Mutating a minibinder against an eL8/eL30/eS12/Gadd45 domain protein

The target was a eukaryotic ribosomal protein eL8/eL30/eS12/Gadd45 domain-containing protein: MAPKKSTKTTDSINAKLALTIKSGKVTLGYKSTLKTLRSGKAKLVIIAGNTPPLRKSELEYYSMLAKCAVHHFSGNNIELGTACGKLFMCSTMAILDAGDSDILSTNVS

The starting design was a 72-residue minibinder: SEKERNSIYLINDIRKLIEEIKGMSKEEKREKREYIEMILNEIIDEIELMDKNSAYYREAMRLYEEAKRELQ

In silico complex, binder last:
Amino acid sequence: MAPKKSTKTTDSINAKLALTIKSGKVTLGYKSTLKTLRSGKAKLVIIAGNTPPLRKSELEYYSMLAKCAVHHFSGNNIELGTACGKLFMCSTMAILDAGDSDILSTNVS
Amino acid sequence: SEKERNSIYLINDIRKLIEEIKGMSKEEKREKREYIEMILNEIIDEIELMDKNSAYYREAMRLYEEAKRELQ
């Protein structure tokens, strides 16, 4: 099991996210993520740490139904947006295609 | 508060986005439309979490609509 407080784990996920955005396919947003889960195209859902509990619970539930892994990002929505290499905040994202990243091999729900 | 800080950050991000769109040619807007629309999707989802009676909500909604208009 990966240590929760490891700086290496945090840096690793940030680098994988940036590469996934660059080389793969993602969608941003809570509603867009739910649609992607319903269509069965989501491979991983990433949820920012400050996401409202109701939205988080709903995302977790639909991810479980869709057999889609969930990663709870340790930072807030601003930090997640920064980790994605964008100048916008991001509370929720779905990964449809990891591209050159190995982000899907390191996460289980 | 974290919620108030997040609202201010969002509003500033939308303003920055509007200025970037205003600086684009028609061809640039067409090339970047899908990317900008993805950002707008995140923006409206964040706005929906705001207190609808707050000045922050009204300002964010006004800026969101302006960004959509500038993208056309």

The target site combined nonpolar side chains (L28, P52, I78, F88, M89 and C90), polar groups (N77, S91 and the backbone around Y30) and the positive charges of K31 and R55. Every effect reported here rests on a computed assessment of a predicted structure, and nothing was measured. Each trial mutated the template, meaning the best binder design up to that point.

Trial 1 changed D to Y at position 13, M to L at 24, I to V at 39 and L to E at 49. D13 had grazed target F88 and M89, I39 had rested on F88, and L49 on P52 and R55, while M24 had no regular partner. The variant was a poorer predicted binder, with no reliable placement on the target. A charge beside the nonpolar P52 ring may have cost more than R55 could repay.

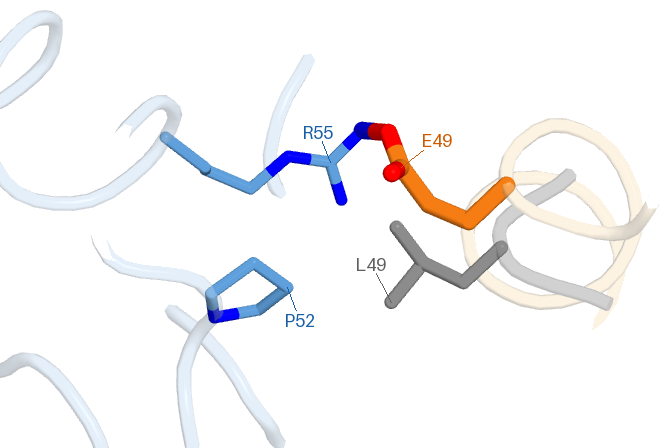
L to E at position 49 near target P52 and R55, with the old side chain gray, the new one orange and target residues blue. Here and below, any dashes link polar atoms that lie close in one sampled model; only those that persist from model to model count as bonds in the text.

Trial 2 changed Y to D at position 35, E to L at 42 and D to Q at 45, all in helix 2. Y35 had leaned on target K86, E42 had hydrogen-bonded to the G29 and S91 backbone, and D45 to that of Y30. Predicted affinity decreased sharply, leaving the binding geometry uncertain. Disturbed backbone bonds were one possible cause.

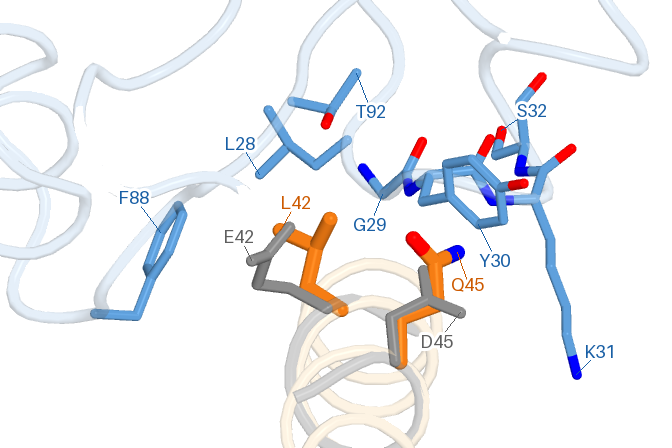
E to L at position 42 and D to Q at 45, overlaid on the template's pose near target G29, Y30 and K31.

Trial 3 changed Y to V at position 9, which had touched target I78, and E to R at 42, which had lain against M89 and C90. It came out behind in the prediction and could not be placed with confidence. Arginine may have been too long, or unfavorably charged, for that patch.

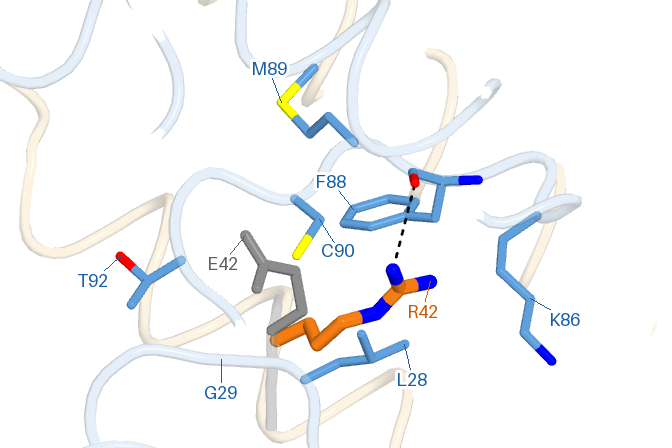
E to R at position 42 near target L28, M89 and C90.

Trial 4 changed K to R at position 3 in helix 1 and I to V at 43 in helix 2, neither in consistent contact with the target. The pair was predicted to boost binding and entered the template. The new residues also lacked regular partners, although binder M38 now reached target V26. Any benefit was probably indirect.

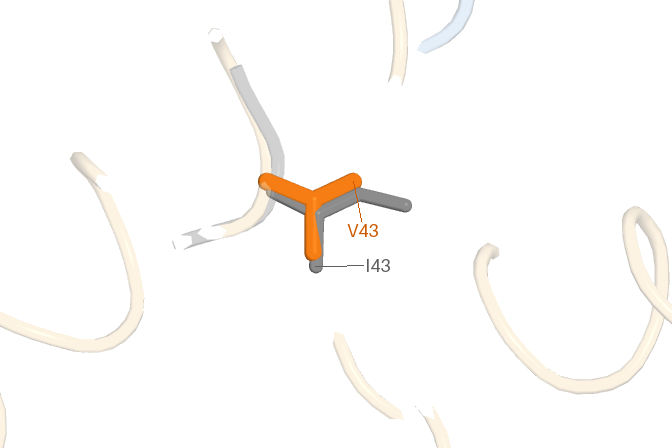
I to V at position 43, with no target residue near enough to draw.

Trial 5 changed E to I at position 42 and Y to E at 56. E42 had touched target M89 and C90 and hydrogen-bonded to S91, while Y56 lay outside the interface in helix 3. This was a better predicted binder and became the template. I42 settled against target L28 and C90, suggesting that a branched nonpolar side chain suited the spot. Binder D45 gained a salt bridge to K31 and binder E46 a hydrogen bond to N77, although the V26 contact and D45's backbone bond to R55 disappeared. E56 found no partner, but its contribution could not be separated.

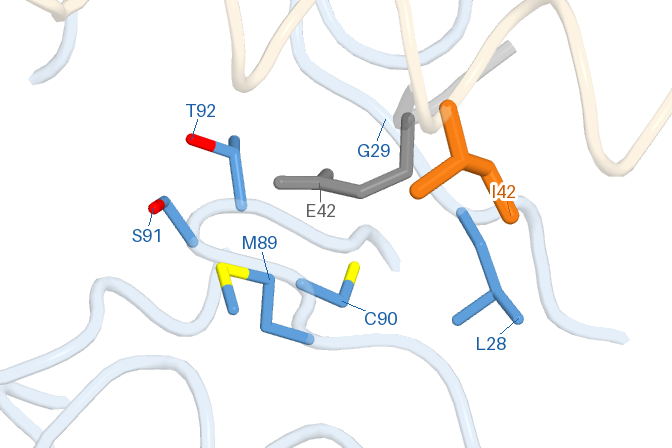
E to I at position 42 near target L28, C90 and S91.

Trial 6 changed L to I at position 17, E to Y at 46 and L to E at 49. L17 had been off the interface, E46 had hydrogen-bonded to target N77 and S91, and L49 had covered P52. The set was predicted to be very harmful and gave no dependable complex. A bulky tyrosine probably could not reproduce the carboxylate's bonds, and position 49 had again become charged.

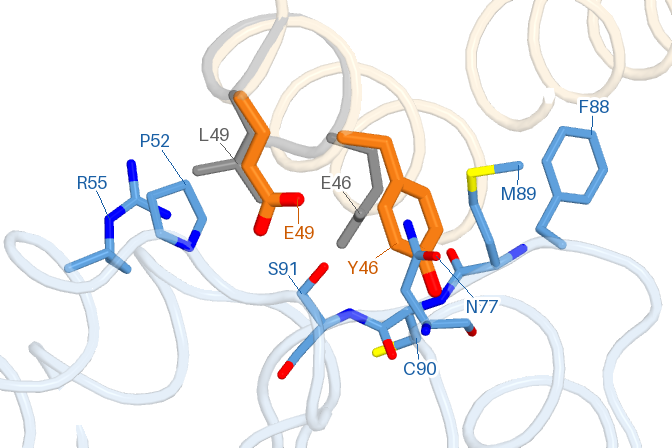
E to Y at position 46 and L to E at 49, overlaid on the template's pose near target P52, N77 and S91.

Trial 7 changed Y to F at position 35, which had only brushed target K86, and I to M at 39, which had rested on F88. It came out far behind in the prediction. M39 still met F88, while F35 had no lasting contact. These small differences did not explain so large a drop.

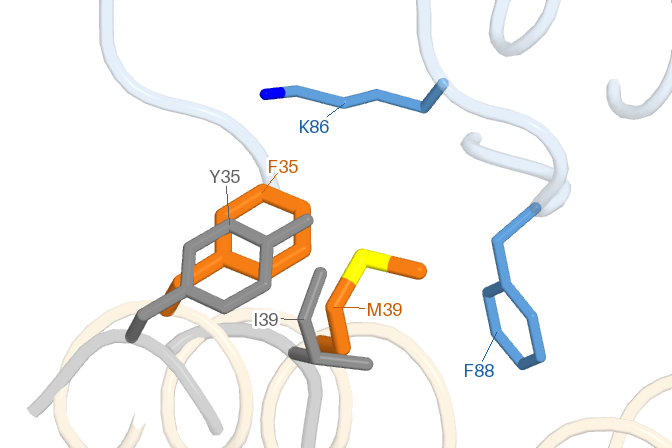
I to M at position 39 and Y to F at 35 near target K86 and F88.

Trial 8 changed D to A at position 13, I to R at 14, L to F at 17 and I to L at 44. D13 had lain against target F88, I14 had skimmed it, I44 had skimmed K31, and L17 had no partner. Predicted affinity decreased greatly, and no clear binding mode emerged. Arginine near F88, or disrupted packing between the binder's helices, may have been responsible.

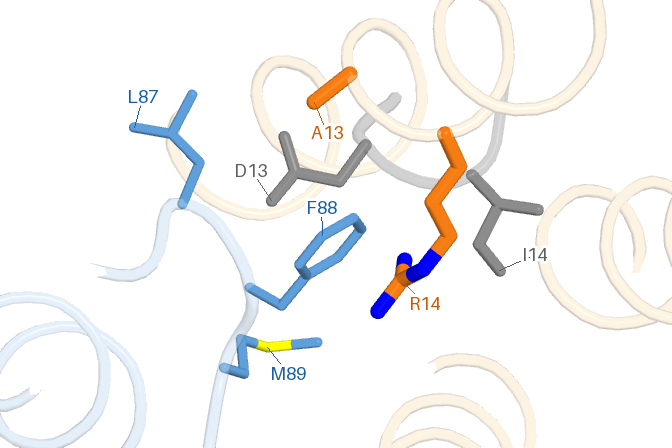
D to A at position 13 and I to R at 14 near target L87, F88 and M89.

Trial 9 changed Y to S at position 9, L to K at the noncontacting position 17 and D to Q at 45. Y9 had touched target I78, while D45 had hydrogen-bonded to the Y30 and K31 backbone and paired with K31's charge. The variant was a much poorer predicted binder, with uncertain placement. Glutamine is longer than aspartate and neutral, so it plausibly fitted that network badly.

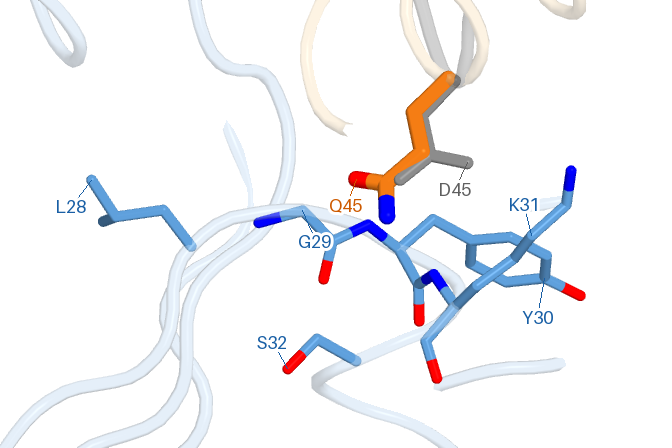
D to Q at position 45, overlaid on the template's pose near target Y30 and K31.

Trial 10 changed I to V at position 39, beside target F88, and L to E at 49, beside P52. The pair was predicted to diminish binding severely, and its contacts could not be assigned. Both mutations reduced nonpolar surface, a likely cause, though neither was tested alone.

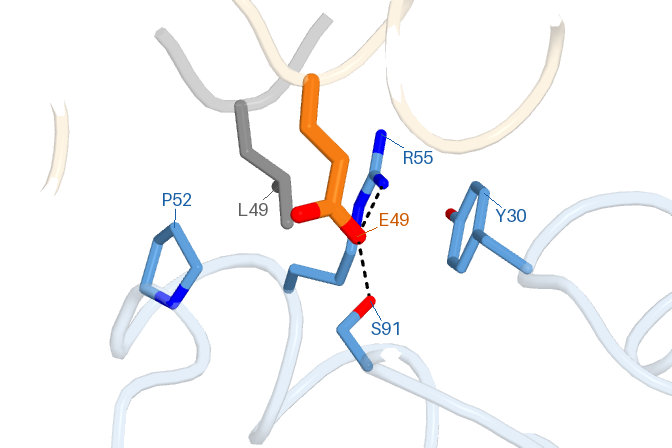
L to E at position 49 near target Y30, P52 and R55.

Trial 11 changed N to L at position 6, L to W at 10, L to Y at 17 and D to R at 45. N6 had hydrogen-bonded to target N77, L10 had met M89, and D45 had held Y30 and K31, with L17 uninvolved. Predicted affinity decreased steeply, with no trustworthy pose. Repulsion between the new arginine and target K31 was one candidate, and crowding by tryptophan another.

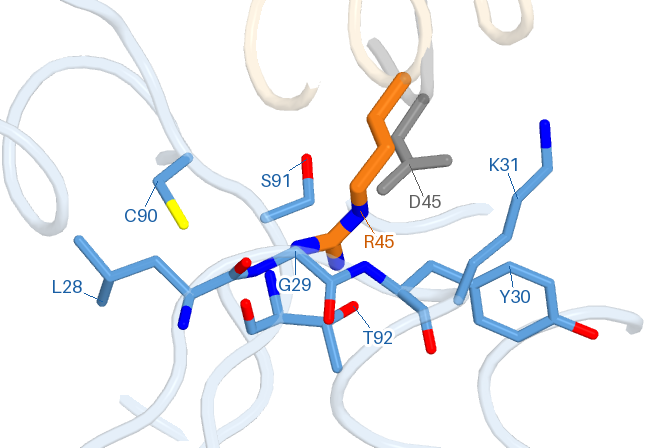
D to R at position 45, overlaid on the template's pose near target G29, Y30 and K31.

Trial 12 changed S to E at position 7 in helix 1, K to E at 52 in a loop and E to R at 66 in helix 3. None had engaged the target consistently. The variant came out ahead in the prediction and became the template. The new residues stayed off the interface, so contacts did not explain the gain.

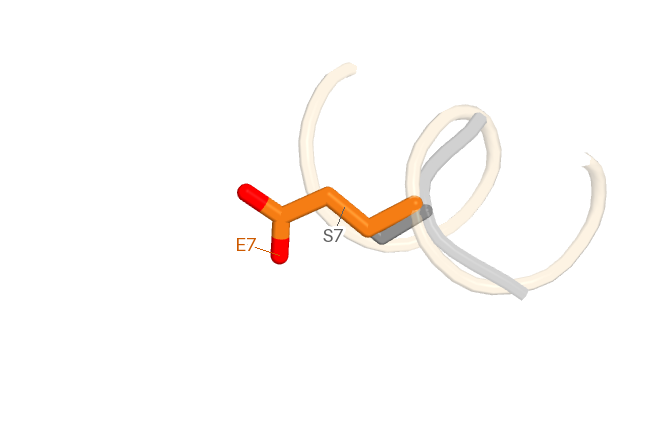
S to E at position 7, with no target residue near enough to draw.

Trial 13 changed Y to D at position 35, M to W at 38, I to Y at 44 and D to A at 45. Y35 by then had no partner, M38 and I44 had grazed target K86 and K31 respectively, and D45 had bonded to Y30 and K31. The set was predicted to be strongly harmful, and the pose was unresolved. Alanine's lack of a carboxylate probably mattered, as might the added aromatic bulk.

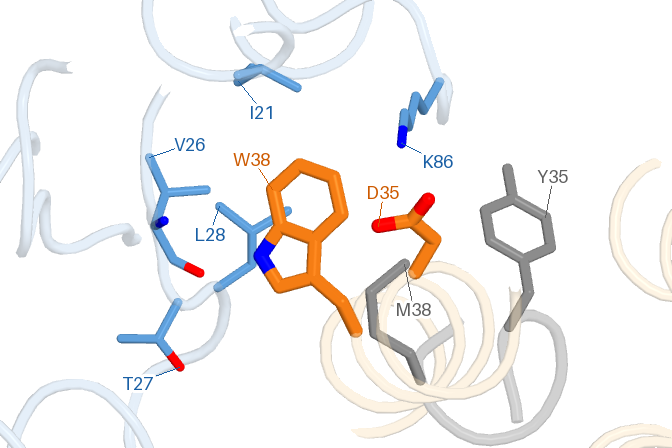
M to W at position 38 and Y to D at 35 near target V26, L28 and K86.

Trial 14 changed E to Y at position 2, L to Q at 10, E to D at 46 and L to V at 49. E2 had brushed target N76, L10 had covered F88 and M89, E46 had bonded to N77 and S91, and L49 had met P52 and R55. This was a far poorer predicted binder, without a reliable placement. The shorter residues at 46 and 49 may have fallen short of their partners, while glutamine put a polar group on a greasy patch.

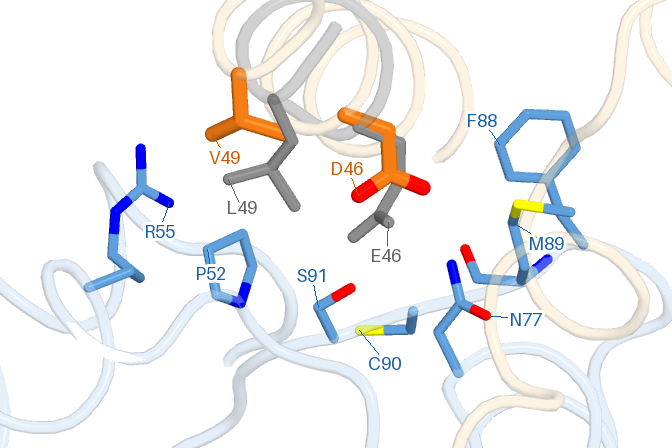
E to D at position 46 and L to V at 49, overlaid on the template's pose near target P52, N77 and S91.

Trial 15 changed Y to E at position 9, E to R at 19, M to L at 24 and Y to M at 35. Only Y9 had a regular contact, with target I78. Predicted affinity increased, and all four mutations joined the template. E9 lay against I78 and M89, perhaps through its methylene groups, while the others remained unengaged. An aromatic ring was apparently unnecessary there.

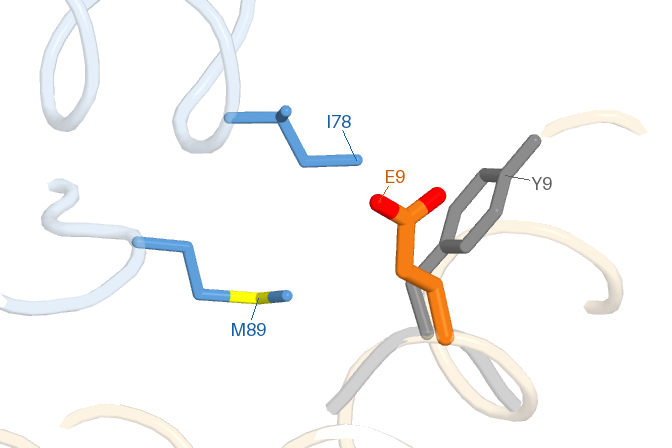
Y to E at position 9 near target I78 and M89.

Trial 16 changed I to L at position 14, at the edge of target F88, and D to W at 45, the partner of Y30 and K31. It came out far behind in the prediction, with no convincing pose. Tryptophan cannot accept hydrogen bonds or pair with lysine as aspartate does, which probably contributed.

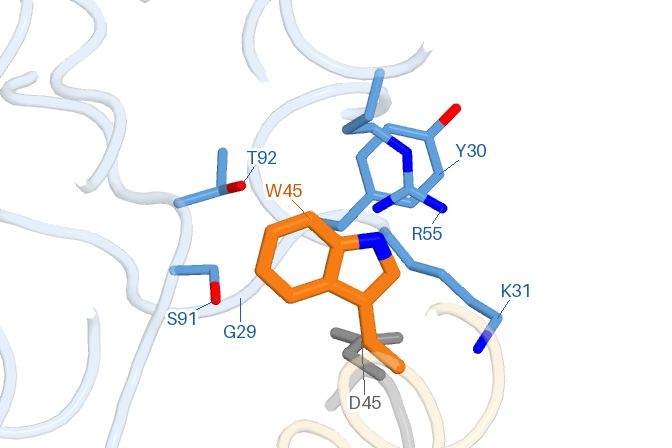
D to W at position 45, overlaid on the template's pose near target Y30, K31 and R55.

The best design came from trial 15 and also carried the mutations of trials 4, 5 and 12. It was a far better predicted binder than the start, with a confidently modelled interface: SERERNEIELINDIRKLIREIKGLSKEEKREKREMIEMILNIVIDEIELMDENSAEYREAMRLYERAKRELQ

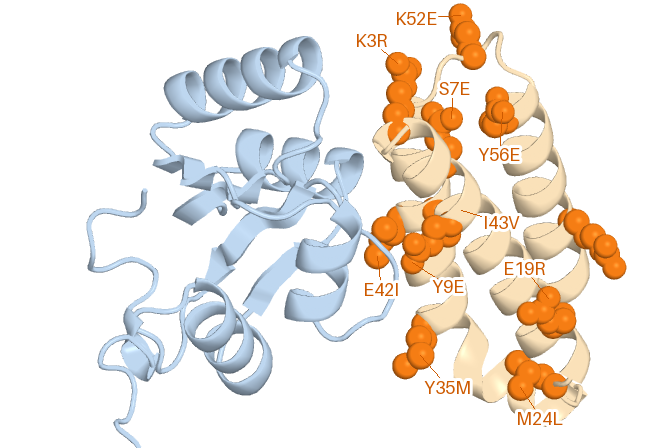
The final complex, with the target pale blue, the binder pale orange and side chains that differ from the start as orange spheres.

The predictions favored an interface carried by binder helices 1 and 2, with aliphatic side chains over the target's nonpolar surface. Binder L10, I39, I42 and V43 gathered around target F88, I42 also reached L28 and C90, and L49 covered P52 and R55. They also favored well-placed carboxylates: binder D45 at target Y30 and K31, E46 at N77 and S91, and E48 at K31. Along helix 1, N6 hydrogen-bonded to target N77, E9 met I78 and M89, and D13 met F88.

The predictions disfavored every variant that replaced binder L10, I39, D45, E46 or L49, even conservatively, although these mutations always came with others. They argued for keeping the length and charge of the acids at 45 and 46, and for avoiding arginine at 42 and charged or shorter side chains at 49.